# Tuning a minibinder against a bacterial cupin

The target, a bacterial cupin domain-containing protein: MGCIIFRKTNHFTDKTQNIVIDTNNILWLQGQGNLEVMPLFEQTTLVKWTKNEKFISHKHWGGEEIYVLNGIFMDEYGKYPKGTWIRSPHLSQHFPYVEDETIIFVKTGHL

The starting design, a 68-residue minibinder: MKKREVFKGEGDYWIIISKKYKVKGLPPVIKDDDYVFYPGLTEKEYKKIVKELEKEKIPYIVIKNNLN

A model of the two together, with the target as the first chain:
Amino acid sequence: MGCIIFRKTNHFTDKTQNIVIDTNNILWLQGQGNLEVMPLFEQTTLVKWTKNEKFISHKHWGGEEIYVLNGIFMDEYGKYPKGTWIRSPHLSQHFPYVEDETIIFVKTGHL
Amino acid sequence: MKKREVFKGEGDYWIIISKKYKVKGLPPVIKDDDYVFYPGLTEKEYKKIVKELEKEKIPYIVIKNNLN
Repeated sequence: MGCIIFRKTNHFTDKTQNIVIDTNNILWLQGQGNLEVMPLFEQTTLVKWTKNEKFISHKHWGGEEIYVLNGIFMDEYGKYPKGTWIRSPHLSQHFPYVEDETIIFVKTGHL
Repeated sequence: MKKREVFKGEGDYWIIISKKYKVKGLPPVIKDDDYVFYPGLTEKEYKKIVKELEKEKIPYIVIKNNLN
């Protein structure tokens, strides 16, 4: 009997190294606009916002869920410093921006 | 309609794993349909969690936020 469990490894290989990431040492990839990204696993991504970045063209920016790792993430509803977890309804609109370099964790599967 | 929570941990380590893996005996701190997130961990806490994840062969990512 071949007991092969159906498993899609589209995010990690079976021997994916377990990684400790220092946010100051990330080799960022080019994202949308001036955003820089580091895909993690499955539908999660780190996103770096450079100073004074705002994202006007993305009314339903990717994550239903955002977690602020460094900096302050802002929109018309408030300011969200490091340690803030934000869950927005899937169809909600906002106009996010930052004043200084900010790093967020975002789930991108709802883009 | 937005739900906002501020997690203040004493430490600089964050662990992220896929929710499809169940990790026994570890407190979940962020409820999501797709992942488990352990924010603000001390070094001692992070090492304890990592030890369990490696025992169960669960892939993980640790994020260390430089405080300086």

The site offered strand edges around target Ile19 to Thr23 and Gly83 to Trp85, which paired with the binder's fourth and first strands, respectively. Binder side chains covered a largely hydrophobic surface that included target Phe41, Tyr67, Trp85 and Phe105, while an acidic binder loop met target Lys107.

Every structure and binding effect here was computed, and experiments might tell a different story. Each mutant was built on the incumbent, the best design up to that point. Mutated residues always belonged to the binder, and their contact partners to the target.

## 1. Phe7Leu/Asp34Asn/Tyr60Leu/Lys64Tyr

Phe7 lay against target Trp85, Asp34 formed a salt bridge with Lys107, Tyr60 rested on Asn18, and the Lys64 backbone paired with Ile21 and Thr23. According to the structural model, the mutant decreased binding, so the starting design stayed. No reliable pose emerged. Losing the Asp34 charge or the aromatic packing may have hurt, but the mutations could not be separated.

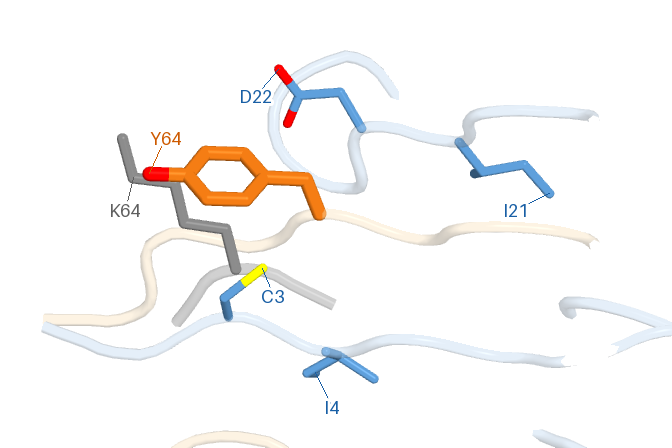
Lys64Tyr near target Ile21 and Asp22, with the old side chain gray, the new one orange and target residues blue. Dashes in these pictures mark polar contacts in a single prediction; a bond that most other predictions lack is treated as absent in the text.

## 2. Lys3Glu/Trp14Leu

Lys3, in a loop, grazed target Arg87, while Trp14, on the second strand, leaned on Tyr67 and Leu69. The prediction classed this mutant as affinity-enhancing, and it became the incumbent. Glu3 touched target Pro89, Leu14 nestled among Tyr67, Trp85 and Phe105, and the first strand gained backbone hydrogen bonds to Trp85 and Arg87. The smaller leucine perhaps fitted the aromatic cluster better and let the strands close up, though Glu3 may have contributed.

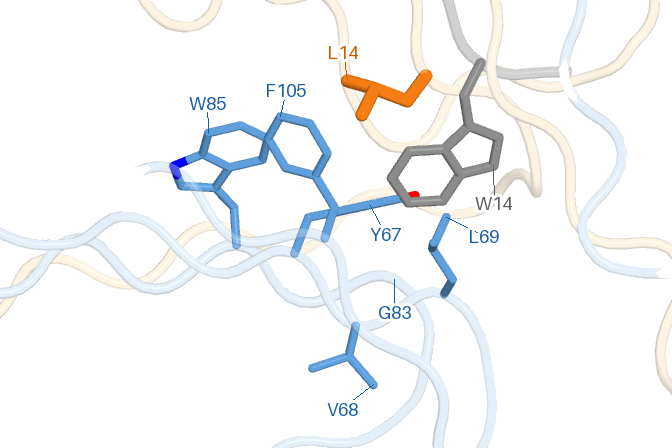
Trp14Leu among target Tyr67, Leu69, Trp85 and Phe105.

## 3. Asp12Gln/Tyr35Phe

Asp12 made a salt bridge with target Lys82. Tyr35, on the third strand, touched Phe12 and Phe41 and hydrogen-bonded to Glu42. Here the pair kept predicted binding steady and was not adopted. Gln12 found no lasting partner, and Phe35 lay against target Phe41 and Lys107. Apparently neither polar link was essential, perhaps because water competes well for such groups.

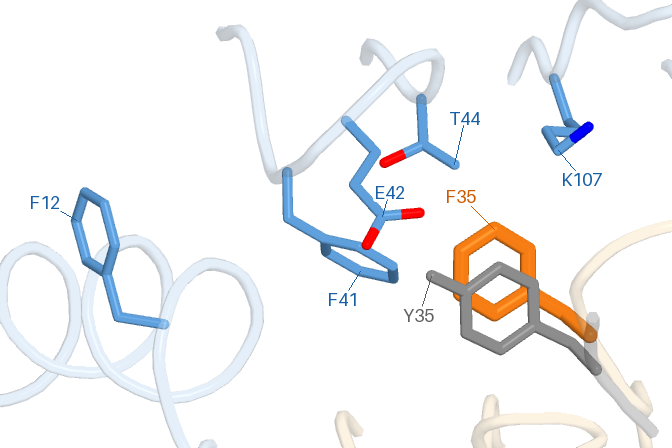
Tyr35Phe beside target Phe12, Phe41, Glu42 and Lys107.

## 4. Tyr35Phe/Leu67Ile

Tyr35 again gave up the hydroxyl that reached target Glu42, this time alongside a change at Leu67, a tail residue resting on Asn24. Against the target, the pair was predicted to be a probable wash, and the incumbent stood. Phe35 contacted target Phe12, Phe41 and Lys107, while Ile67 only brushed Asn24. The ring at position 35 seemed to matter more than its hydroxyl.

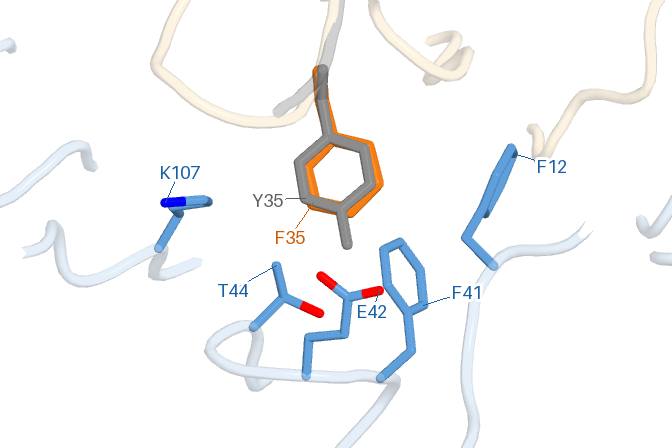
Tyr35Phe with target Phe12, Phe41, Glu42, Thr44 and Lys107.

## 5. Lys8Gln/Ile30Leu/Tyr60Phe/Ile61Trp

Lys8 touched target Pro81, Ile30 touched Trp85, Tyr60 lay along Asn18, and Ile61 sat among Phe12, Ile19 and Phe41. The computed verdict was an equivalent binder, so nothing was carried forward. Gln8 hydrogen-bonded to target Lys82 and Thr84, and the hydrophobic replacements kept their predecessors' partners. Some packing disappeared elsewhere, so gains and losses may have cancelled.

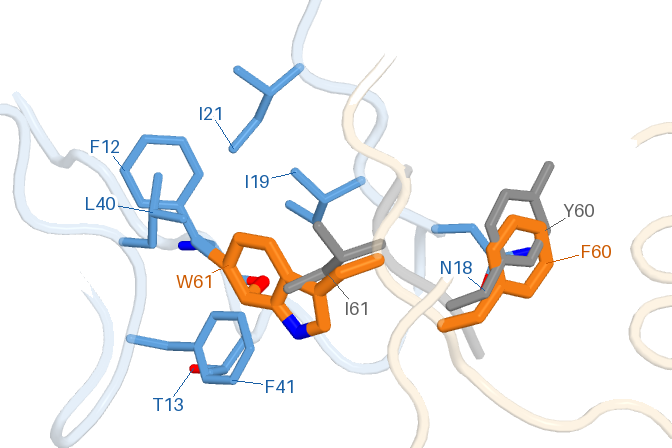
Ile61Trp and Tyr60Phe near target Phe12, Asn18, Ile19 and Phe41.

## 6. Ile16Met/Gly40Ile/Ile61Lys/Lys64Arg

Ile16 contacted target Phe41 and Phe105, and the Gly40 backbone bonded to Tyr67. Ile61 occupied its hydrophobic patch, while Lys64 paired with the target strand beside Asp22. According to the structural model, the mutant greatly decreased binding, and it was dropped. It could not be placed with confidence. Putting a charged lysine among target Phe12, Ile19 and Phe41 was a plausible cause, though not an isolated one.

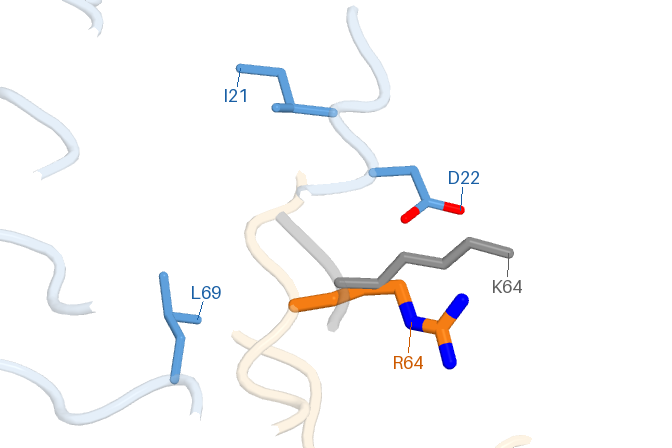
Lys64Arg, laid onto the incumbent's pose, near target Ile21, Asp22 and Leu69.

## 7. Arg4Val/Ile16Asn/Asp32Glu/Tyr46Ser

Arg4 formed a salt bridge with target Asp75, hydrogen-bonded to Tyr80 and His94, and lay against Tyr77 and Ile86. Ile16 met Phe41 and Phe105, Asp32 paired with Lys107, and Tyr46, in the helix, skimmed Val20. The predicted classification was strongly affinity-reducing, and the incumbent remained. With no trustworthy pose, chemistry offered the only clues: valine could not reproduce arginine's polar network, and asparagine was poorly suited to an oily surface.

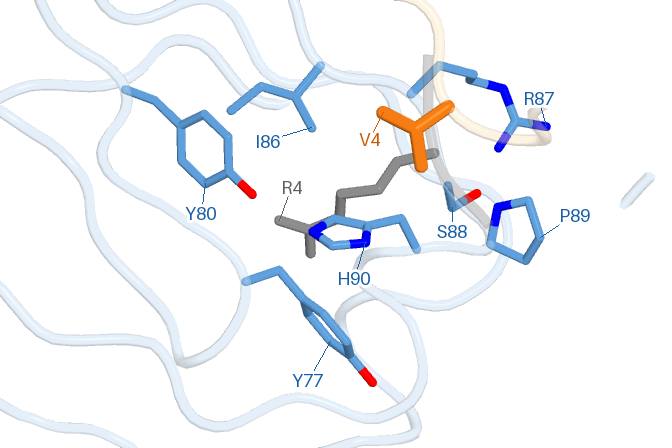
Arg4Val near target Tyr77, Tyr80 and Ile86.

## 8. Asp12Asn/Leu14Asp

Both positions lay on the second strand, Asp12 pairing with target Lys82 and Leu14 facing Tyr67, Trp85 and Phe105. Here the mutations sharply lowered predicted binding and were discarded. No convincing complex formed. Since mutant 3 had tolerated losing the Asp12 charge, the likelier culprit was Asp14, whose carboxylate would have had to shed water to sit among aromatic rings.

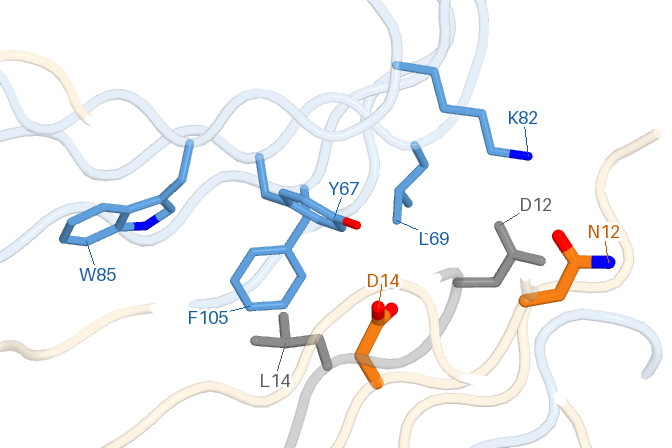
Leu14Asp and Asp12Asn with target Tyr67, Lys82, Trp85 and Phe105.

## 9. Tyr38Phe/Gly40Asn

Tyr38 had no lasting target contact, and Gly40, in the following loop, offered only its backbone to target Tyr67. The prediction for this pair was a probable improvement, making it the new incumbent. Phe38 still had no partner. Asn40 kept the backbone bond and added hydrogen bonds and packing with target Tyr67 and Gly83. Its amide plausibly filled an unused polar niche, although it was never tested alone.

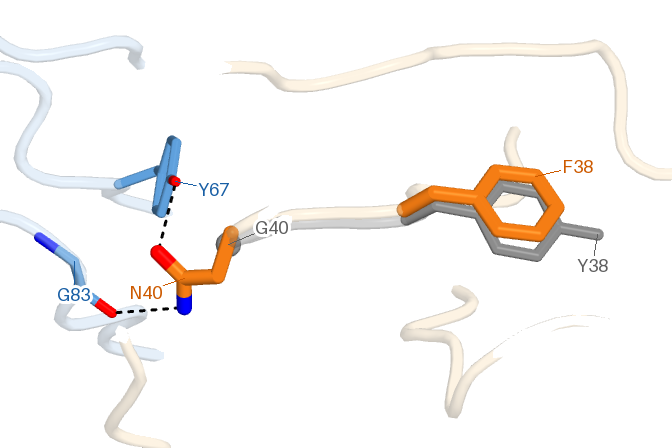
Gly40Asn and Tyr38Phe with target Tyr67 and Gly83.

## 10. Ser18Leu/Ile30Val

Ser18, on the second strand, touched target Phe12, and Ile30, in a loop, touched Trp85. The modelled verdict was an improved binder, and both mutations were kept. Leu18 reached target Thr13 as well as Phe12, while Val30 stayed on Trp85. Broader nonpolar coverage by leucine may have outweighed the hydrogen bonds lost elsewhere.

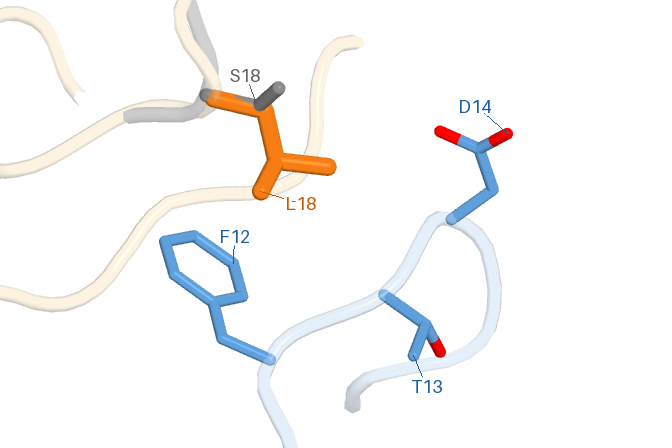
Ser18Leu beside target Phe12, Thr13 and Asp14.

## 11. Arg4Thr/Ile61Trp

Arg4 still held its network around target Asp75, Tyr80 and His94, and Ile61 still met Phe12, Ile19 and Phe41. According to the structural model, binding decreased steeply, so the incumbent stayed. The mutant's placement was uncertain. Because tryptophan at 61 had been tolerated in mutant 5, suspicion fell on threonine, which lacked arginine's reach and charge.

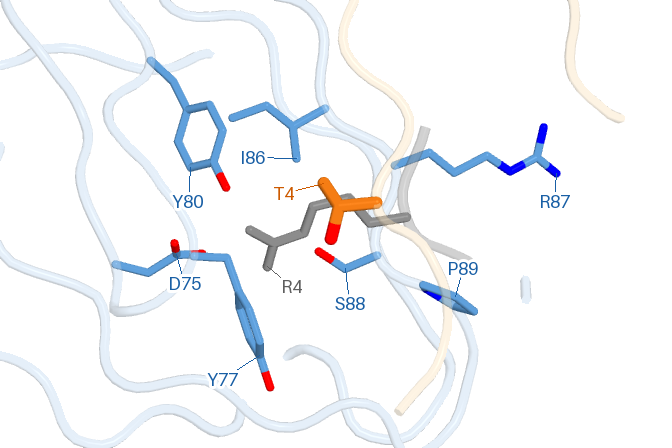
Arg4Thr near target Asp75, Tyr77, Tyr80 and Ile86.

## 12. Lys20Leu/Asp32Ser

These loop residues both made salt bridges, Lys20 with target Asp14 and Asp32 with Lys107, although Asp32 also sat near the like-charged Glu65. The mutant was computed to be affinity-reducing and was set aside. Ser32 hydrogen-bonded to target Glu65 and Lys107, but Leu20 lost contact, and binder Tyr21 and Asp34 also let go of their partners. Relieving the repulsion apparently did not repay the lost charge pairs.

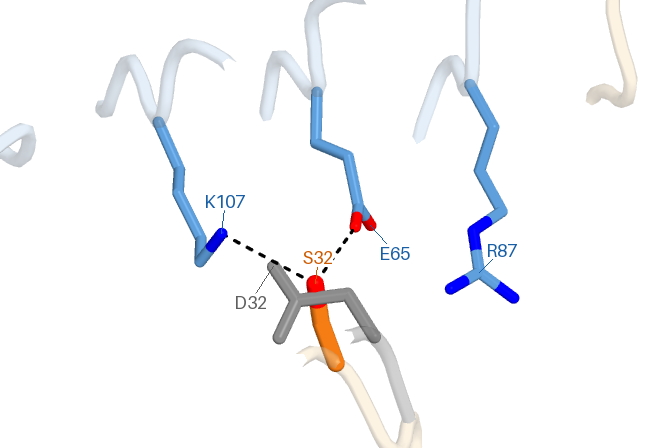
Asp32Ser near target Glu65, Arg87 and Lys107.

## 13. Phe7Val/Val36Ile/Ile49Val/Glu54Asp

Phe7 met target Trp85 through both backbone pairing and packing. Val36 and Ile49 had no regular partners, and Glu54 scarcely reached Asn18. Here the mutations raised predicted binding, and all four entered the incumbent. Val7 kept the backbone pairing without the packing, and the others gained no contacts. Elsewhere, binder Tyr60 regained its backbone bond to target Ile19. Valine's preference for strands may have helped, but the contacts did not clearly explain the gain.

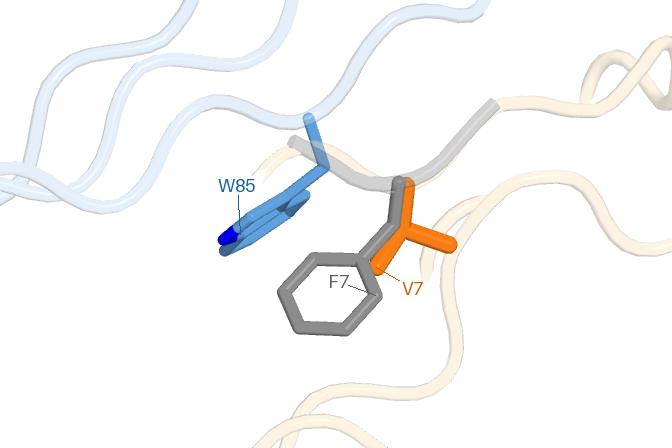
Phe7Val beside target Trp85.

## 14. Leu18Ser/Tyr35Phe

Leu18 now spanned target Phe12, Thr13 and Asp14, while Tyr35 touched Phe12, Phe41 and Lys107 and bonded to Glu42. On the target, the model indicated a probable impairment, and a large one, so the pair was rejected. Ser18 hardly reached target Phe12, whereas Phe35 kept the ring's packing. Given the neutral results with Tyr35Phe earlier, losing leucine's cover of that target loop was the likelier cause.

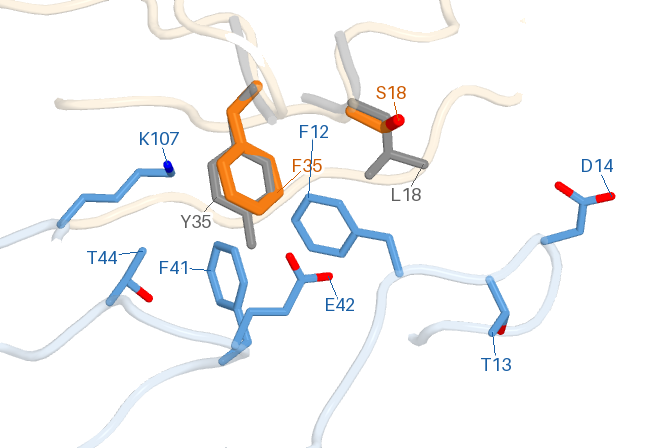
Tyr35Phe and Leu18Ser near target Phe12, Thr13, Asp14, Phe41 and Glu42.

## 15. Tyr60Thr/Asn65Tyr

On the fourth strand, Tyr60 rested on target Asn18, and Asn65 hydrogen-bonded to the backbone of Leu69. The predicted verdict was an impaired binder, leaving the incumbent in place. Thr60 retained its backbone bonds but lost the packing, while Tyr65 touched target Leu69 without the hydrogen bond. Either loss could have mattered, as could a rearrangement around binder Arg4.

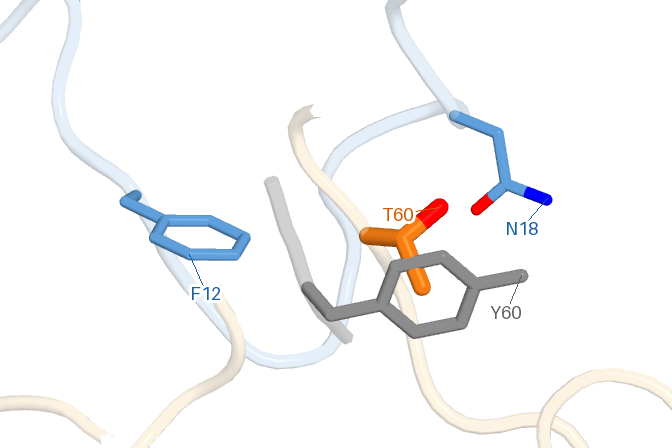
Tyr60Thr near target Phe12 and Asn18.

## 16. Asp34Glu/Asn65Asp

Asp34 engaged target Lys107 and His110, and Asn65 bonded to the Leu69 backbone. According to the structural model, these modest-looking mutations greatly decreased binding, and neither was kept. Glu34 held target Lys107 but lost His110 and approached the like-charged Glu42. Asp65 bonded to Thr23 and Asn70 instead of Leu69. The longer acid may have introduced repulsion, and aspartate's side chain could not donate a hydrogen bond as asparagine's could.

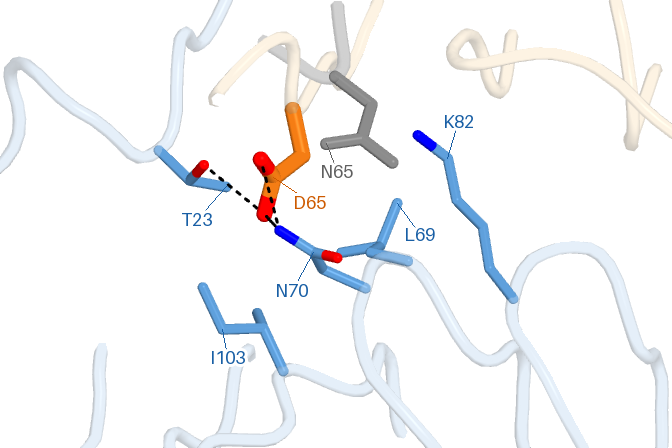
Asn65Asp among target Thr23, Leu69 and Asn70.

## 17. Val6Ala/Ile16Met

Val6, on the first strand, lightly touched target Tyr80, Thr84 and Trp85, while Ile16 bridged Phe41 and Phe105. The prediction classed the mutant as strongly affinity-reducing, and the incumbent held. Met16 kept only target Phe105, and binder Tyr35 also lost Phe41. Flexible methionine perhaps supported this patch less well than branched isoleucine, though alanine may also have weakened the first strand.

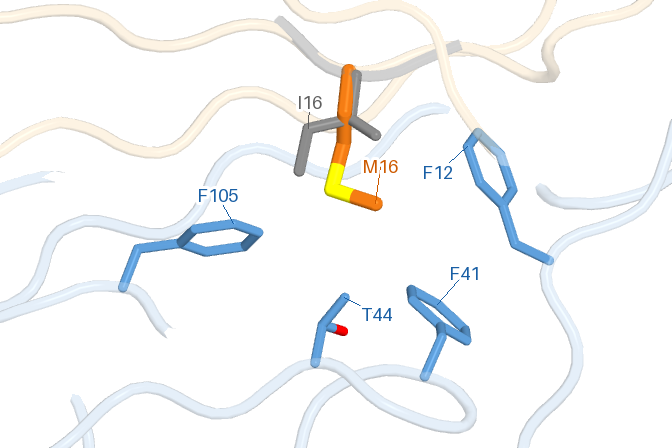
Ile16Met near target Phe12, Phe41, Thr44 and Phe105.

## 18. Leu14Asp/Val30Ala

Leu14 sat among target Tyr67, Trp85 and Phe105, with Val30 also against Trp85. Here the pair drastically lowered predicted binding and was not retained. The model found no dependable pose. As in mutant 8, a charge facing the aromatic cluster was the likely problem, possibly compounded by trimming Val30.

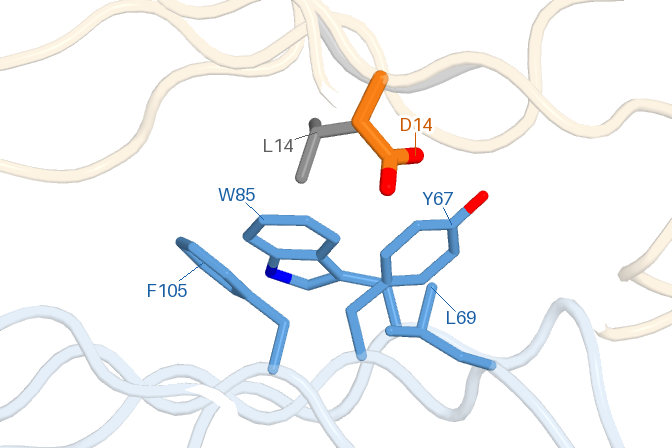
Leu14Asp, laid onto the incumbent's pose, among target Tyr67, Leu69, Trp85 and Phe105.

## What the target wanted

The best design overall was mutant 13, with a confidently modelled interface and far better predicted binding than the start. It carried Lys3Glu/Phe7Val/Trp14Leu/Ser18Leu/Ile30Val/Val36Ile/Tyr38Phe/Gly40Asn/Ile49Val/Glu54Asp.

Its sequence: MKEREVVKGEGDYLIIILKKYKVKGLPPVVKDDDYIFFPNLTEKEYKKVVKELDKEKIPYIVIKNNLN

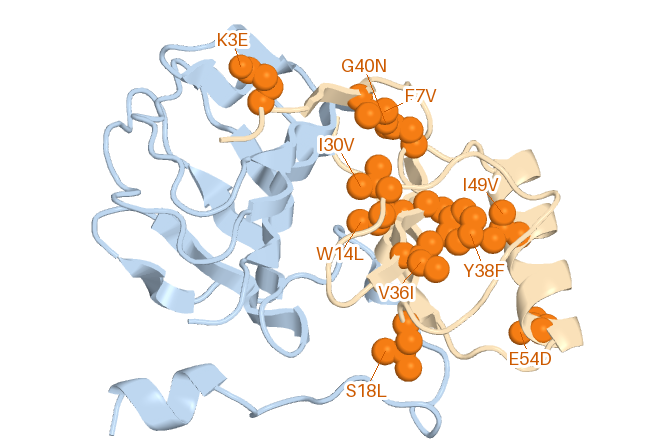
The final complex, with the target pale blue, the binder pale orange and side chains that differ from the start as orange spheres.

Because mutations always came in groups, the lessons for single positions remained inferences. The predictions favored backbone pairing at both target strand edges, with well-fitted hydrophobic side chains between them. On the binder, that meant leucine at 14 against target Tyr67, Trp85 and Phe105, isoleucine at 16 against target Phe41 and Phe105, and leucine at 18 over target Phe12. An aromatic ring at binder position 35 and a nonpolar residue at 61 completed that face.

Around the rim, the predictions favored polar groups of suitable length and charge: binder Arg4 toward target Asp75, binder Lys20 toward target Asp14, and binder Asp32 and Asp34 beside target Lys107. Asparagines at binder positions 40 and 65 offered hydrogen bonds to the target backbone. The predictions argued against charged or polar residues in the hydrophobic center, a short side chain at binder position 4, and a longer acid reaching toward target Glu42.